User: I have a bacterial HxlR-family DNA-binding transcriptional regulator and a 76-residue minibinder.

Target: MVRFGELRKQLPEITPKMLTQQLRELESDGLITRTVYAEVPPKVEYRLSELGSTLGPVLDQLAVWGVAHHEAIVRQLAQP

Starting design: MSLLEAKKKFAKLLSAYLERIVDRSEDLDEEEKEELKKLIKALEVKMMIIAVIENVETGKLIISDAEELEEIEEEQ

The predicted pose of the binder on its target:
């Protein structure tokens, strides 16, 4: 599970508004779950749903592919 | 580079490529291009959110396994 503050720390270039909007959509799509704990201050945690956790291995393989071919991909994107 | 950082870099690279495809389209007007770029950014952010949460849940949030294992062994 991950708190909103940790997401902000790991994704500092993403505005809080954008991050919140995408979290709502992911929750609505059933890819993450949101849990609120009644404490002081309130604790809100996000975690992958069962469906969402099936995407992790897919992203892992895309990242490996991207690392293996990074320079070639960047060179192609730089062409007019 | 950690697996998490690789996932973030891939998300940004894919987003840049998709925007290039949109910009080169001859079938889209400027408003349609703008809307598609908003969707591309949304996809990028969603991919990064999933990557961060997965990394924390699997214990891969921090640095290379070799570096992490070395530190643990030195303390024990």
């Amino acid at each position: 599970m991950v708190r909103f503050g940790e997401l902000r720390k790991q994704l500092p270039e993403i505005t809080p508004k954008m991050l919140t909007q995408q979290l709502r959509e992911l929750e609505s799509d059933g890819l993450i779950t949101r849990t609120v704990y009644a404490e002081v201050p309130p604790k809100v945690e996000y975690r992958l749903s069962e469906l969402g956790s099936t995407l992790g291995p897919v992203l892992d393989q895309l990242a490996v592919w991207g690392v293996a071919h990074h320079e070639a991909i960047v060179r192609q994107l730089a062409q007019p | 580079m950690s697996l998490l950082e690789a996932k973030k870099k891939f998300a940004k690279l894919l987003s840049a490529y998709l925007e290039r495809i949109v910009d080169r389209s001859e079938d889209l007007d400027e408003e349609e291009k703008e809307e598609l770029k908003k969707l591309i950014k949304a996809l990028e952010v969603k991919m990064m959110i999933i990557a961060v949460i997965e990394n924390v849940e699997t214990g891969k949030l921090i640095i290379s396994d070799a570096e992490e294992l070395e530190e643990i062994e030195e303390e024990q």

How does the binder sit?

Expert: Two helices make most of the contact. The first runs along the target's Leu59 to Leu77 stretch. The second sets Val45, Ile49, Ile50, Val52 and Ile53 against a hydrophobic surface including the target's Leu11, Ile14, Leu26 and Leu48. All structures and binding effects here are computational predictions, not measurements.

User: Take that design as the reference, meaning the best so far. Binder Met48 touches target Leu11 and Ile14, and binder Leu61 touches Gln10. Is binding up, down or flat with Met48Leu/Leu61Gln?

Expert: Flat, as predicted. Leu48 keeps only target Leu11, and Gln61 has no lasting partner, so the lost contacts seem dispensable.

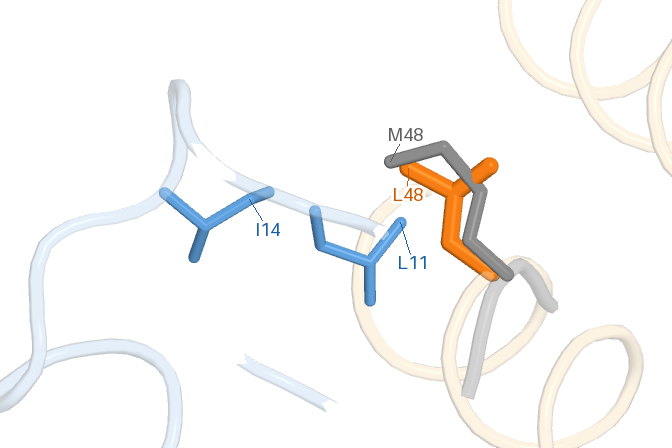
Met48Leu near target Leu11 and Ile14, with the old side chain gray, the new orange and target residues blue. In every panel, a dashed line is a polar contact in that particular model; the text goes by what most predictions agree on, which may be fewer bonds.

User: Val56 touches target Val2, while Glu57 lies against Arg47 and Leu48, hydrogen-bonding to the latter's backbone. Tell me whether Val56Pro/Glu57Arg affects binding.

Expert: It isn't predicted to. Pro56 and Arg57 only graze target Val2 and Gln10, respectively. This end of the second helix appears tolerant.

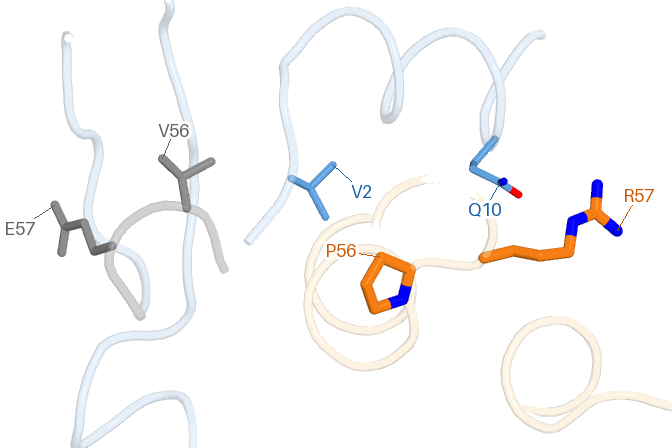
Val56Pro/Glu57Arg near target Val2 and Gln10, with the old binder overlaid on the new pose.

User: In the first helix, Ala16 grazes target Leu77, and Arg20 hydrogen-bonds to the backbone of Gln76, Leu77, Gln79 and Pro80. Does Ala16Phe/Arg20Leu weaken or strengthen the association?

Expert: It weakens the predicted association. Both new residues touch target Leu77, but the pose shifts. Leucine cannot replace arginine's hydrogen bonds, a likely cost.

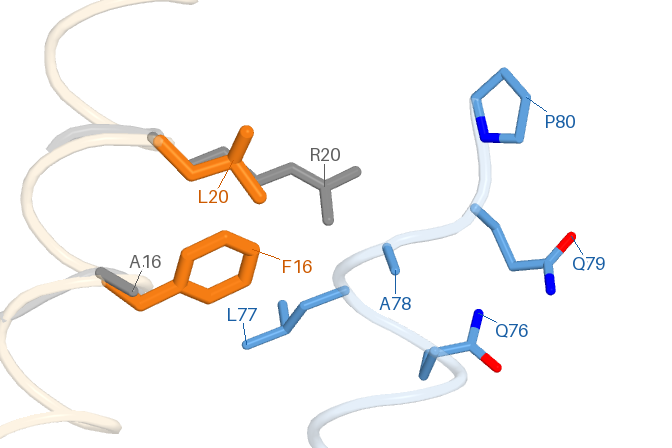
Ala16Phe/Arg20Leu beside target residues Gln76 to Pro80.

User: Val45 contacts target Ile14, Met18 and Gln22, and Ile53 contacts Val2, Arg47 and Leu48. Classify Val45Met/Ile53Asn as affinity-enhancing, affinity-reducing or neutral.

Expert: Strongly affinity-reducing, by prediction. Met45 keeps its partners, while Asn53 retains only target Leu48. A polar amide probably suits this greasy site poorly.

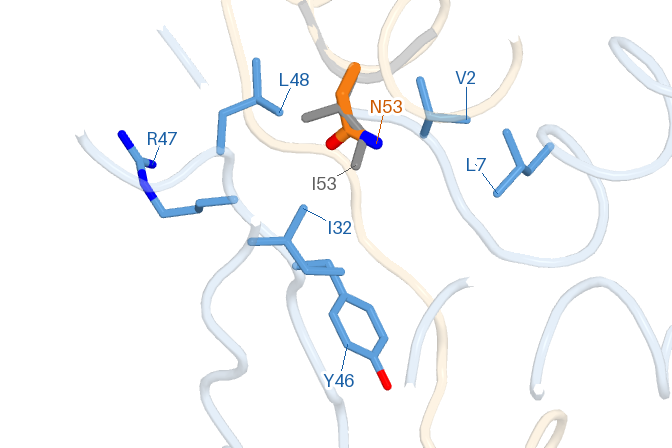
Ile53Asn among target Val2, Leu7, Arg47 and Leu48.

User: Lys12 forms a salt bridge with target Glu13, and Ile49 nestles among Leu19, Gln22, Leu23 and Leu26. Does Lys12His/Ile49Val improve or worsen binding?

Expert: It worsens predicted binding. The bridge goes, and Val49 reaches only target Leu26, suggesting an underfilled pocket.

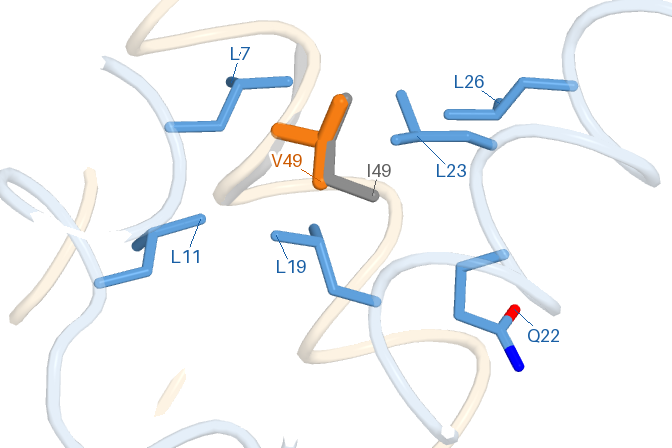
Ile49Val with target Leu19, Gln22, Leu23 and Leu26.

User: Ala6 brushes target Ala63 and Val67, and Lys41 brushes Ile14 and Met18. Up, down or flat for Ala6Gln/Lys41Arg?

Expert: The prediction is flat. Gln6 rests on target Val67 while binder Met1 leaves it, perhaps an even trade. Arg41 stays peripheral.

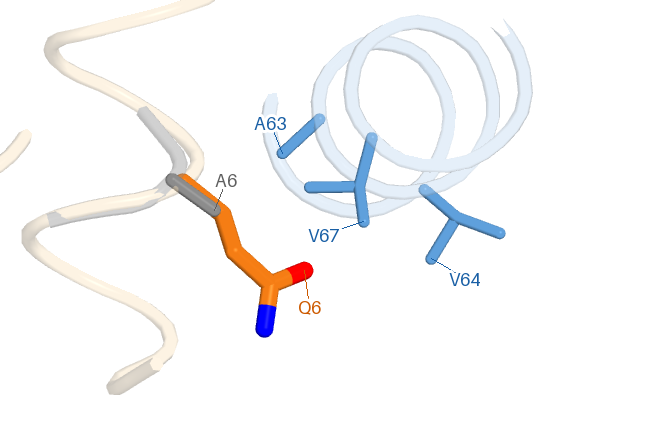
Ala6Gln near target Ala63, Val64 and Val67.

User: Arg20 holds the target's C-terminal backbone, and Ile50 sits against its Leu26, Leu48 and Leu59. Does Arg20Thr/Ile50Tyr affect binding?

Expert: It seems to: modelled binding weakens. Tyr50 gains hydrogen bonds to the backbone of target Gly52 and Gly56, but Thr20 loses arginine's, and the pose shifts. Either the bulky ring or the lost anchor could be responsible.

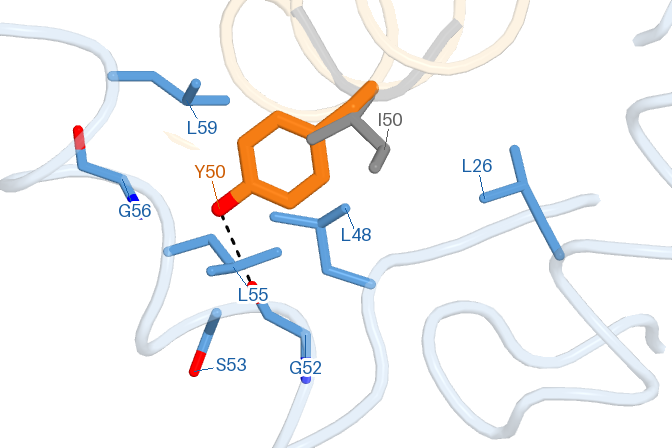
Ile50Tyr among target Leu26, Leu48, Gly52, Gly56 and Leu59.

User: Loop residues Asp27 and Ile63 have no stable target partners. Does Asp27Ser/Ile63Pro weaken or strengthen the association?

Expert: It strengthens the computed association, making this mutant the reference. Pro63 skims target Glu6, and binder Lys60 gains a salt bridge to Asp60. Proline may stiffen the loop, but the contacts explain little.

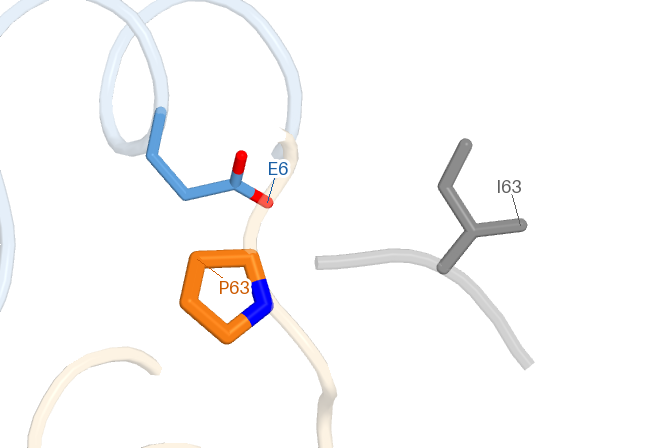
Ile63Pro near target Glu6, with the old binder overlaid on the new pose.

User: Leu13 now lightly touches target His70, Ile73, Val74 and Leu77, and Tyr17 leans on Leu77. How would you classify Leu13Glu/Tyr17Glu?

Expert: Affinity-reducing in the model. The glutamates keep similar neighbours, but binder Arg20 loses its bonds to target Gln76 and Gln79. Charges probably sit badly on this largely nonpolar face.

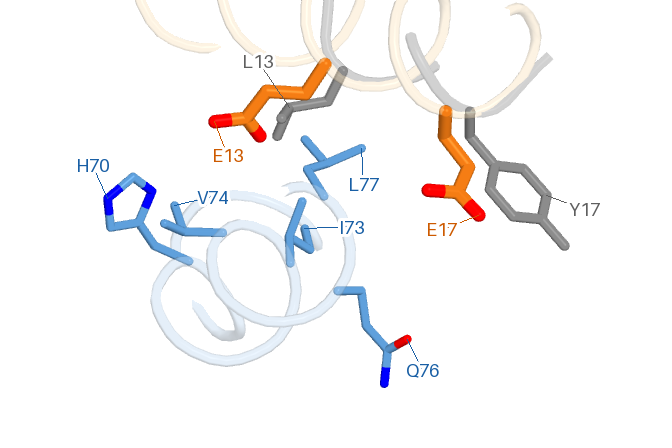
Leu13Glu/Tyr17Glu facing target His70, Ile73, Val74 and Leu77.

User: Met48 contacts target Leu11 and Ile14, and Ile50 contacts Leu26 and Leu59. Can you tell me whether Met48Arg/Ile50Leu improves or worsens binding?

Expert: It is predicted to worsen it. Arg48 gains a salt bridge to target Glu13, but Leu50 loses Leu59 and nearby packing loosens. The bridge apparently cannot repay the poorer hydrophobic fit.

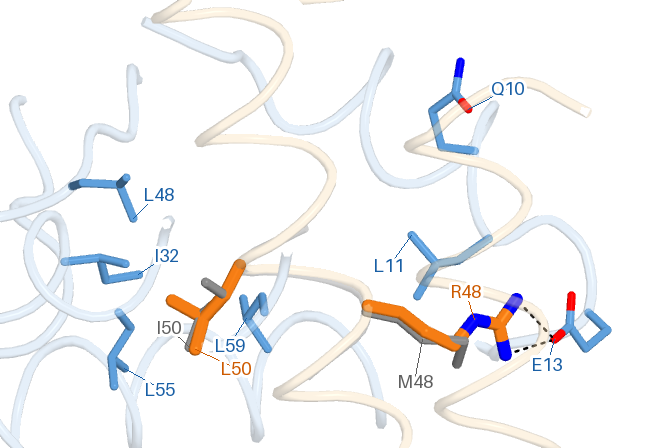
Met48Arg/Ile50Leu with target Leu11, Glu13 and Leu59.

User: Val45 meets target Ile14, Met18 and Gln22, while Glu71, in the third helix, has no steady partner. Up, down or flat for Val45Thr/Glu71Arg?

Expert: Down, by prediction. Thr45 keeps those neighbours and Arg71 finds none, while the binder's Lys60 and Leu61 lose their contacts. Burying threonine's hydroxyl may cost something, or the charge reversal may act indirectly.

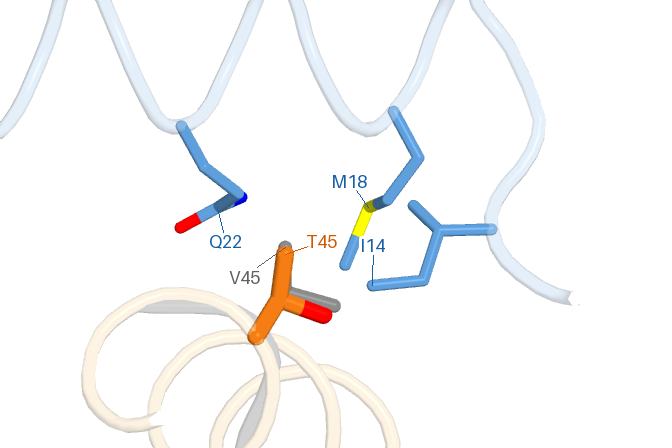
Val45Thr against target Ile14, Met18 and Gln22.

User: Lys60 pairs with target Asp60, and Glu71 remains unpaired. Tell me whether Lys60Val/Glu71Arg affects binding.

Expert: It seems to: predicted binding weakens. Neither new residue holds the target, and binder Leu61 again leaves Gln10. Glu71Arg is common to both mutants, which makes it suspect without isolating it.

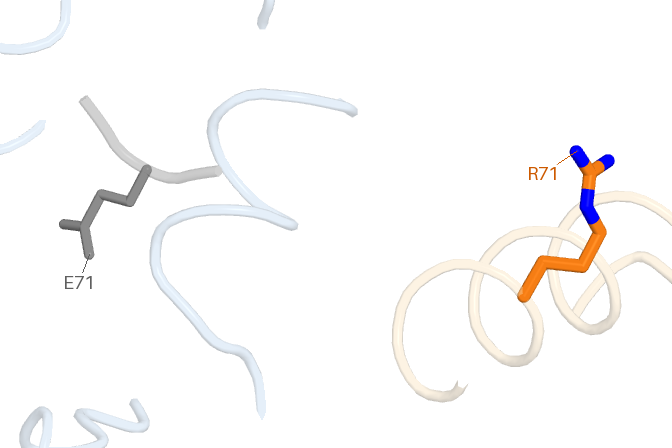
Glu71Arg, with the old binder overlaid on the new pose and no target residue close enough to draw.

User: Phe10 rests on target Leu62 and Trp65, and Glu57 on Arg47 and Leu48. Does Phe10Leu/Glu57Asp weaken or strengthen the association?

Expert: It weakens it in the model. Leu10 keeps both partners and adds target Ala63, while Asp57 switches to the backbone of target Met1. Glu57's contacts were expendable earlier, so losing the aromatic ring is the likelier cause.

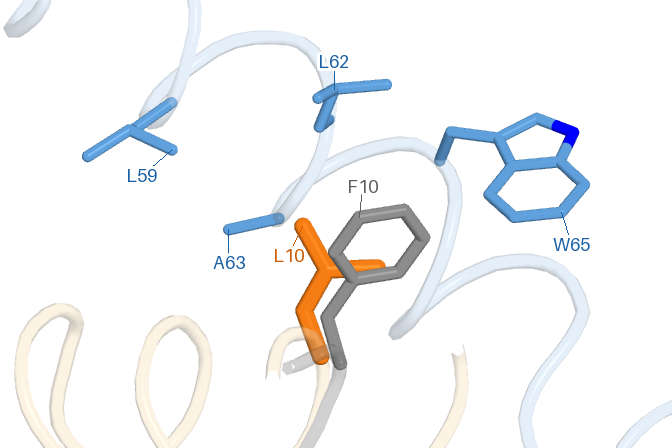
Phe10Leu with target Leu62, Ala63 and Trp65.

User: Glu54 touches target Leu48 and Gly56, close to the like-charged Asp60, and Glu71 has no partner. Classify Glu54Tyr/Glu71Ala.

Expert: Neutral for predicted affinity. Tyr54 adds target Pro57, and Ala71 grazes Pro41. Relieving the repulsion brings no evident net gain, and position 71 seems not to require an acid.

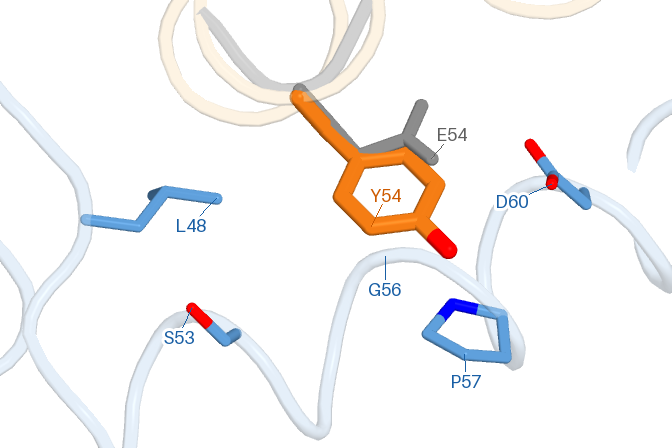
Glu54Tyr near target Leu48, Gly56, Pro57 and Asp60.

User: Lys9 touches target His70, and Tyr17 touches Leu77. Does Lys9Gln/Tyr17Met improve or worsen binding?

Expert: It improves predicted binding, and this becomes the reference. Gln9 keeps target His70, Met17 spans Ile73 and Leu77, and binder Arg24 bonds to Pro80's backbone. Flexible methionine may fit this face better. The binder's Lys60 bridge disappears, so it looks inessential.

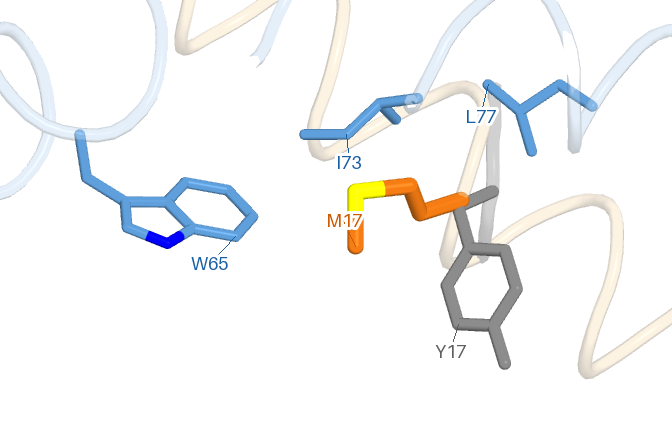
Tyr17Met with target Trp65, Ile73 and Leu77.

User: Ile50 lies against target Leu26, Leu48 and Leu59, and Ile53 against Val2, Arg47 and Leu48. Up, down or flat for Ile50Met/Ile53Arg?

Expert: Down, as computed. The pose shifts, Met50 loses target Leu59, and Arg53 abandons its partners for a backbone hydrogen bond with Gln10. As with asparagine, polarity at position 53 probably hurts.

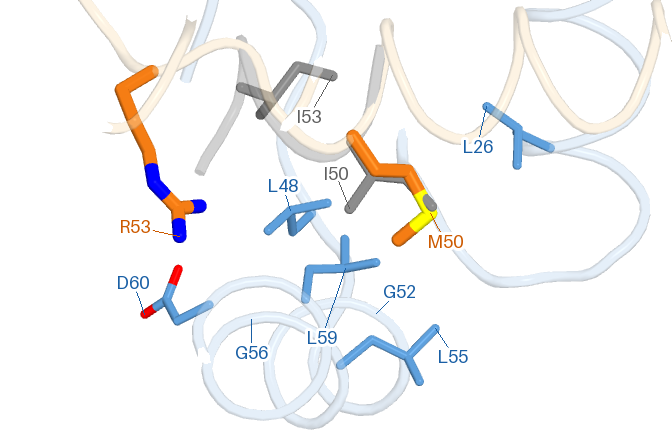
Ile50Met/Ile53Arg near target Leu26, Leu48, Leu55 and Leu59.

User: Phe10 still contacts target Leu62 and Trp65, and Glu57 contacts Arg47 and Leu48. Does Phe10Tyr/Glu57Gln affect binding?

Expert: It seems to: modelled binding improves, giving a new reference. Gln57 keeps glutamate's contacts. Tyr10 retains target Leu62, reaches Val67, and hydrogen-bonds to His70 and Gly66's backbone, while binder Met17 takes over Trp65. A ring with a well-paired hydroxyl plausibly explains the gain, though Gln57 may contribute.

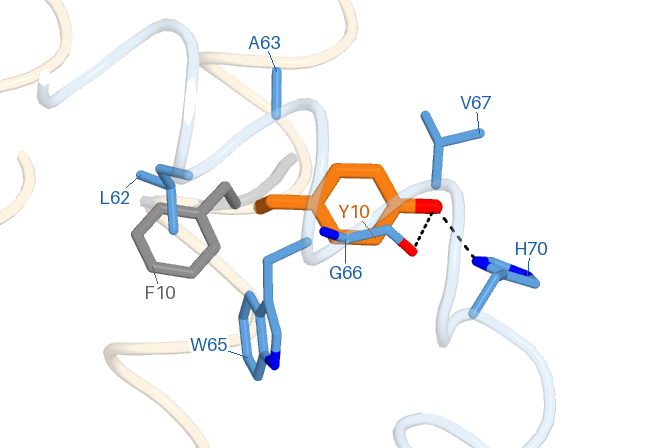
Phe10Tyr among target Leu62, Trp65, Gly66, Val67 and His70.

User: Leu4 skims target Gln10, and Glu67 forms a salt bridge with Arg3. Does Leu4Trp/Glu67Lys weaken or strengthen the association?

Expert: The prediction is that it weakens it. Trp4 settles against target Gln10, but Lys67 loses the bridge, and Arg3 probably repels it.

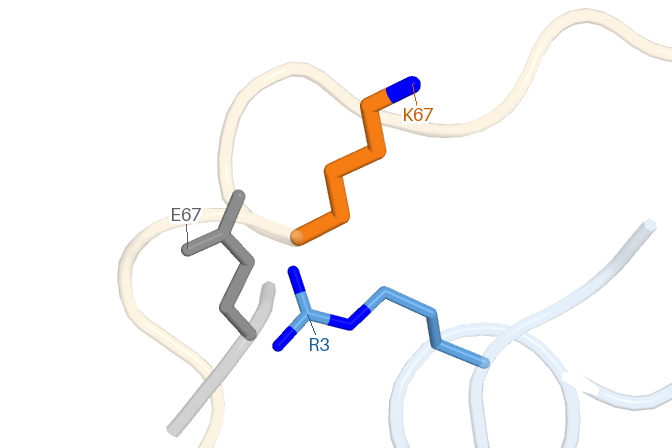
Glu67Lys near target Arg3.

User: Lys12 pairs with target Glu13, and Leu13 sits on Ile73. How would you classify Lys12His/Leu13Gly?

Expert: Sharply affinity-reducing, by prediction. The bridge goes, Gly13 only grazes target Leu77, and the binder's Ala16 and Arg24 lose contacts. Glycine removes a hydrophobic side chain and may destabilize the helix.

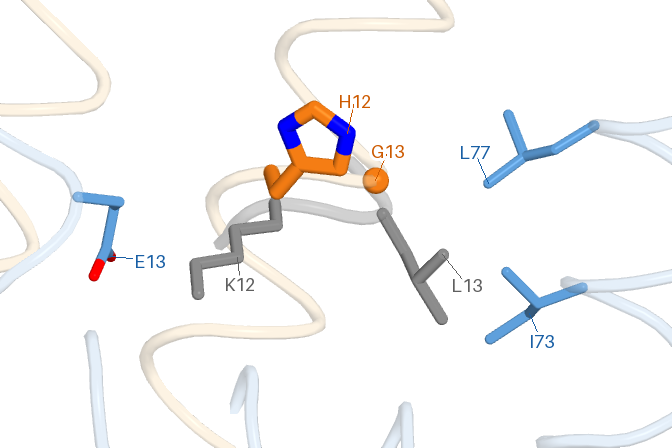
Lys12His/Leu13Gly with target Glu13, Ile73 and Leu77.

User: Which design is best overall?

Expert: The one carrying Lys9Gln/Phe10Tyr/Tyr17Met/Asp27Ser/Glu57Gln/Ile63Pro. It is predicted to bind far better than the start, with a confidently modelled interface.

Final design: MSLLEAKKQYAKLLSAMLERIVDRSESLDEEEKEELKKLIKALEVKMMIIAVIENVQTGKLIPSDAEELEEIEEEQ

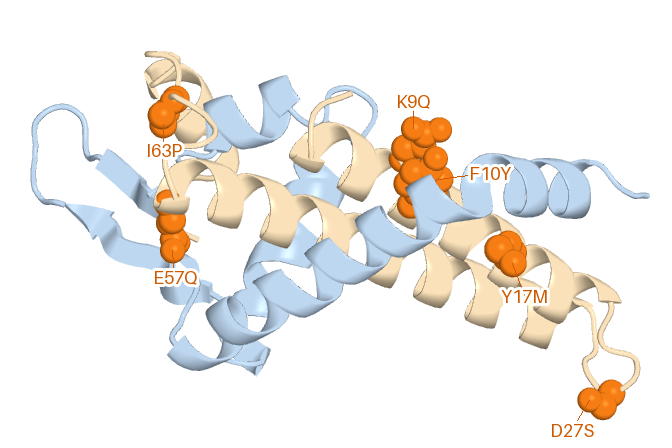
The final complex, with the target pale blue, the binder pale orange and changed side chains as orange spheres.

User: What does this target want from a binder?

Expert: The changes came in pairs, so individual roles are inferred. The predictions favor a branched hydrophobic core on the binder's second helix: Val45, Ile49, Ile50 and Ile53, covering the target's Ile14, Leu19, Leu23, Leu26, Leu48 and Leu59. On the first helix, they favor Tyr10 bonding to target Gly66 and His70, with nonpolar Leu13 and Met17 against Ile73, Trp65 and Leu77.

Around these, they favor binder Arg20 holding the target's C-terminal backbone, an acid at 67 facing target Arg3, and possibly Lys12 facing Glu13. The loop substitutions Ser27 and Pro63 are worth keeping together.

They disfavor polar or reshaped core side chains, acids at 13 and 17, glycine at 13, and probably arginine at 71. An added hydrogen bond or salt bridge does not appear to make up for disturbed hydrophobic packing.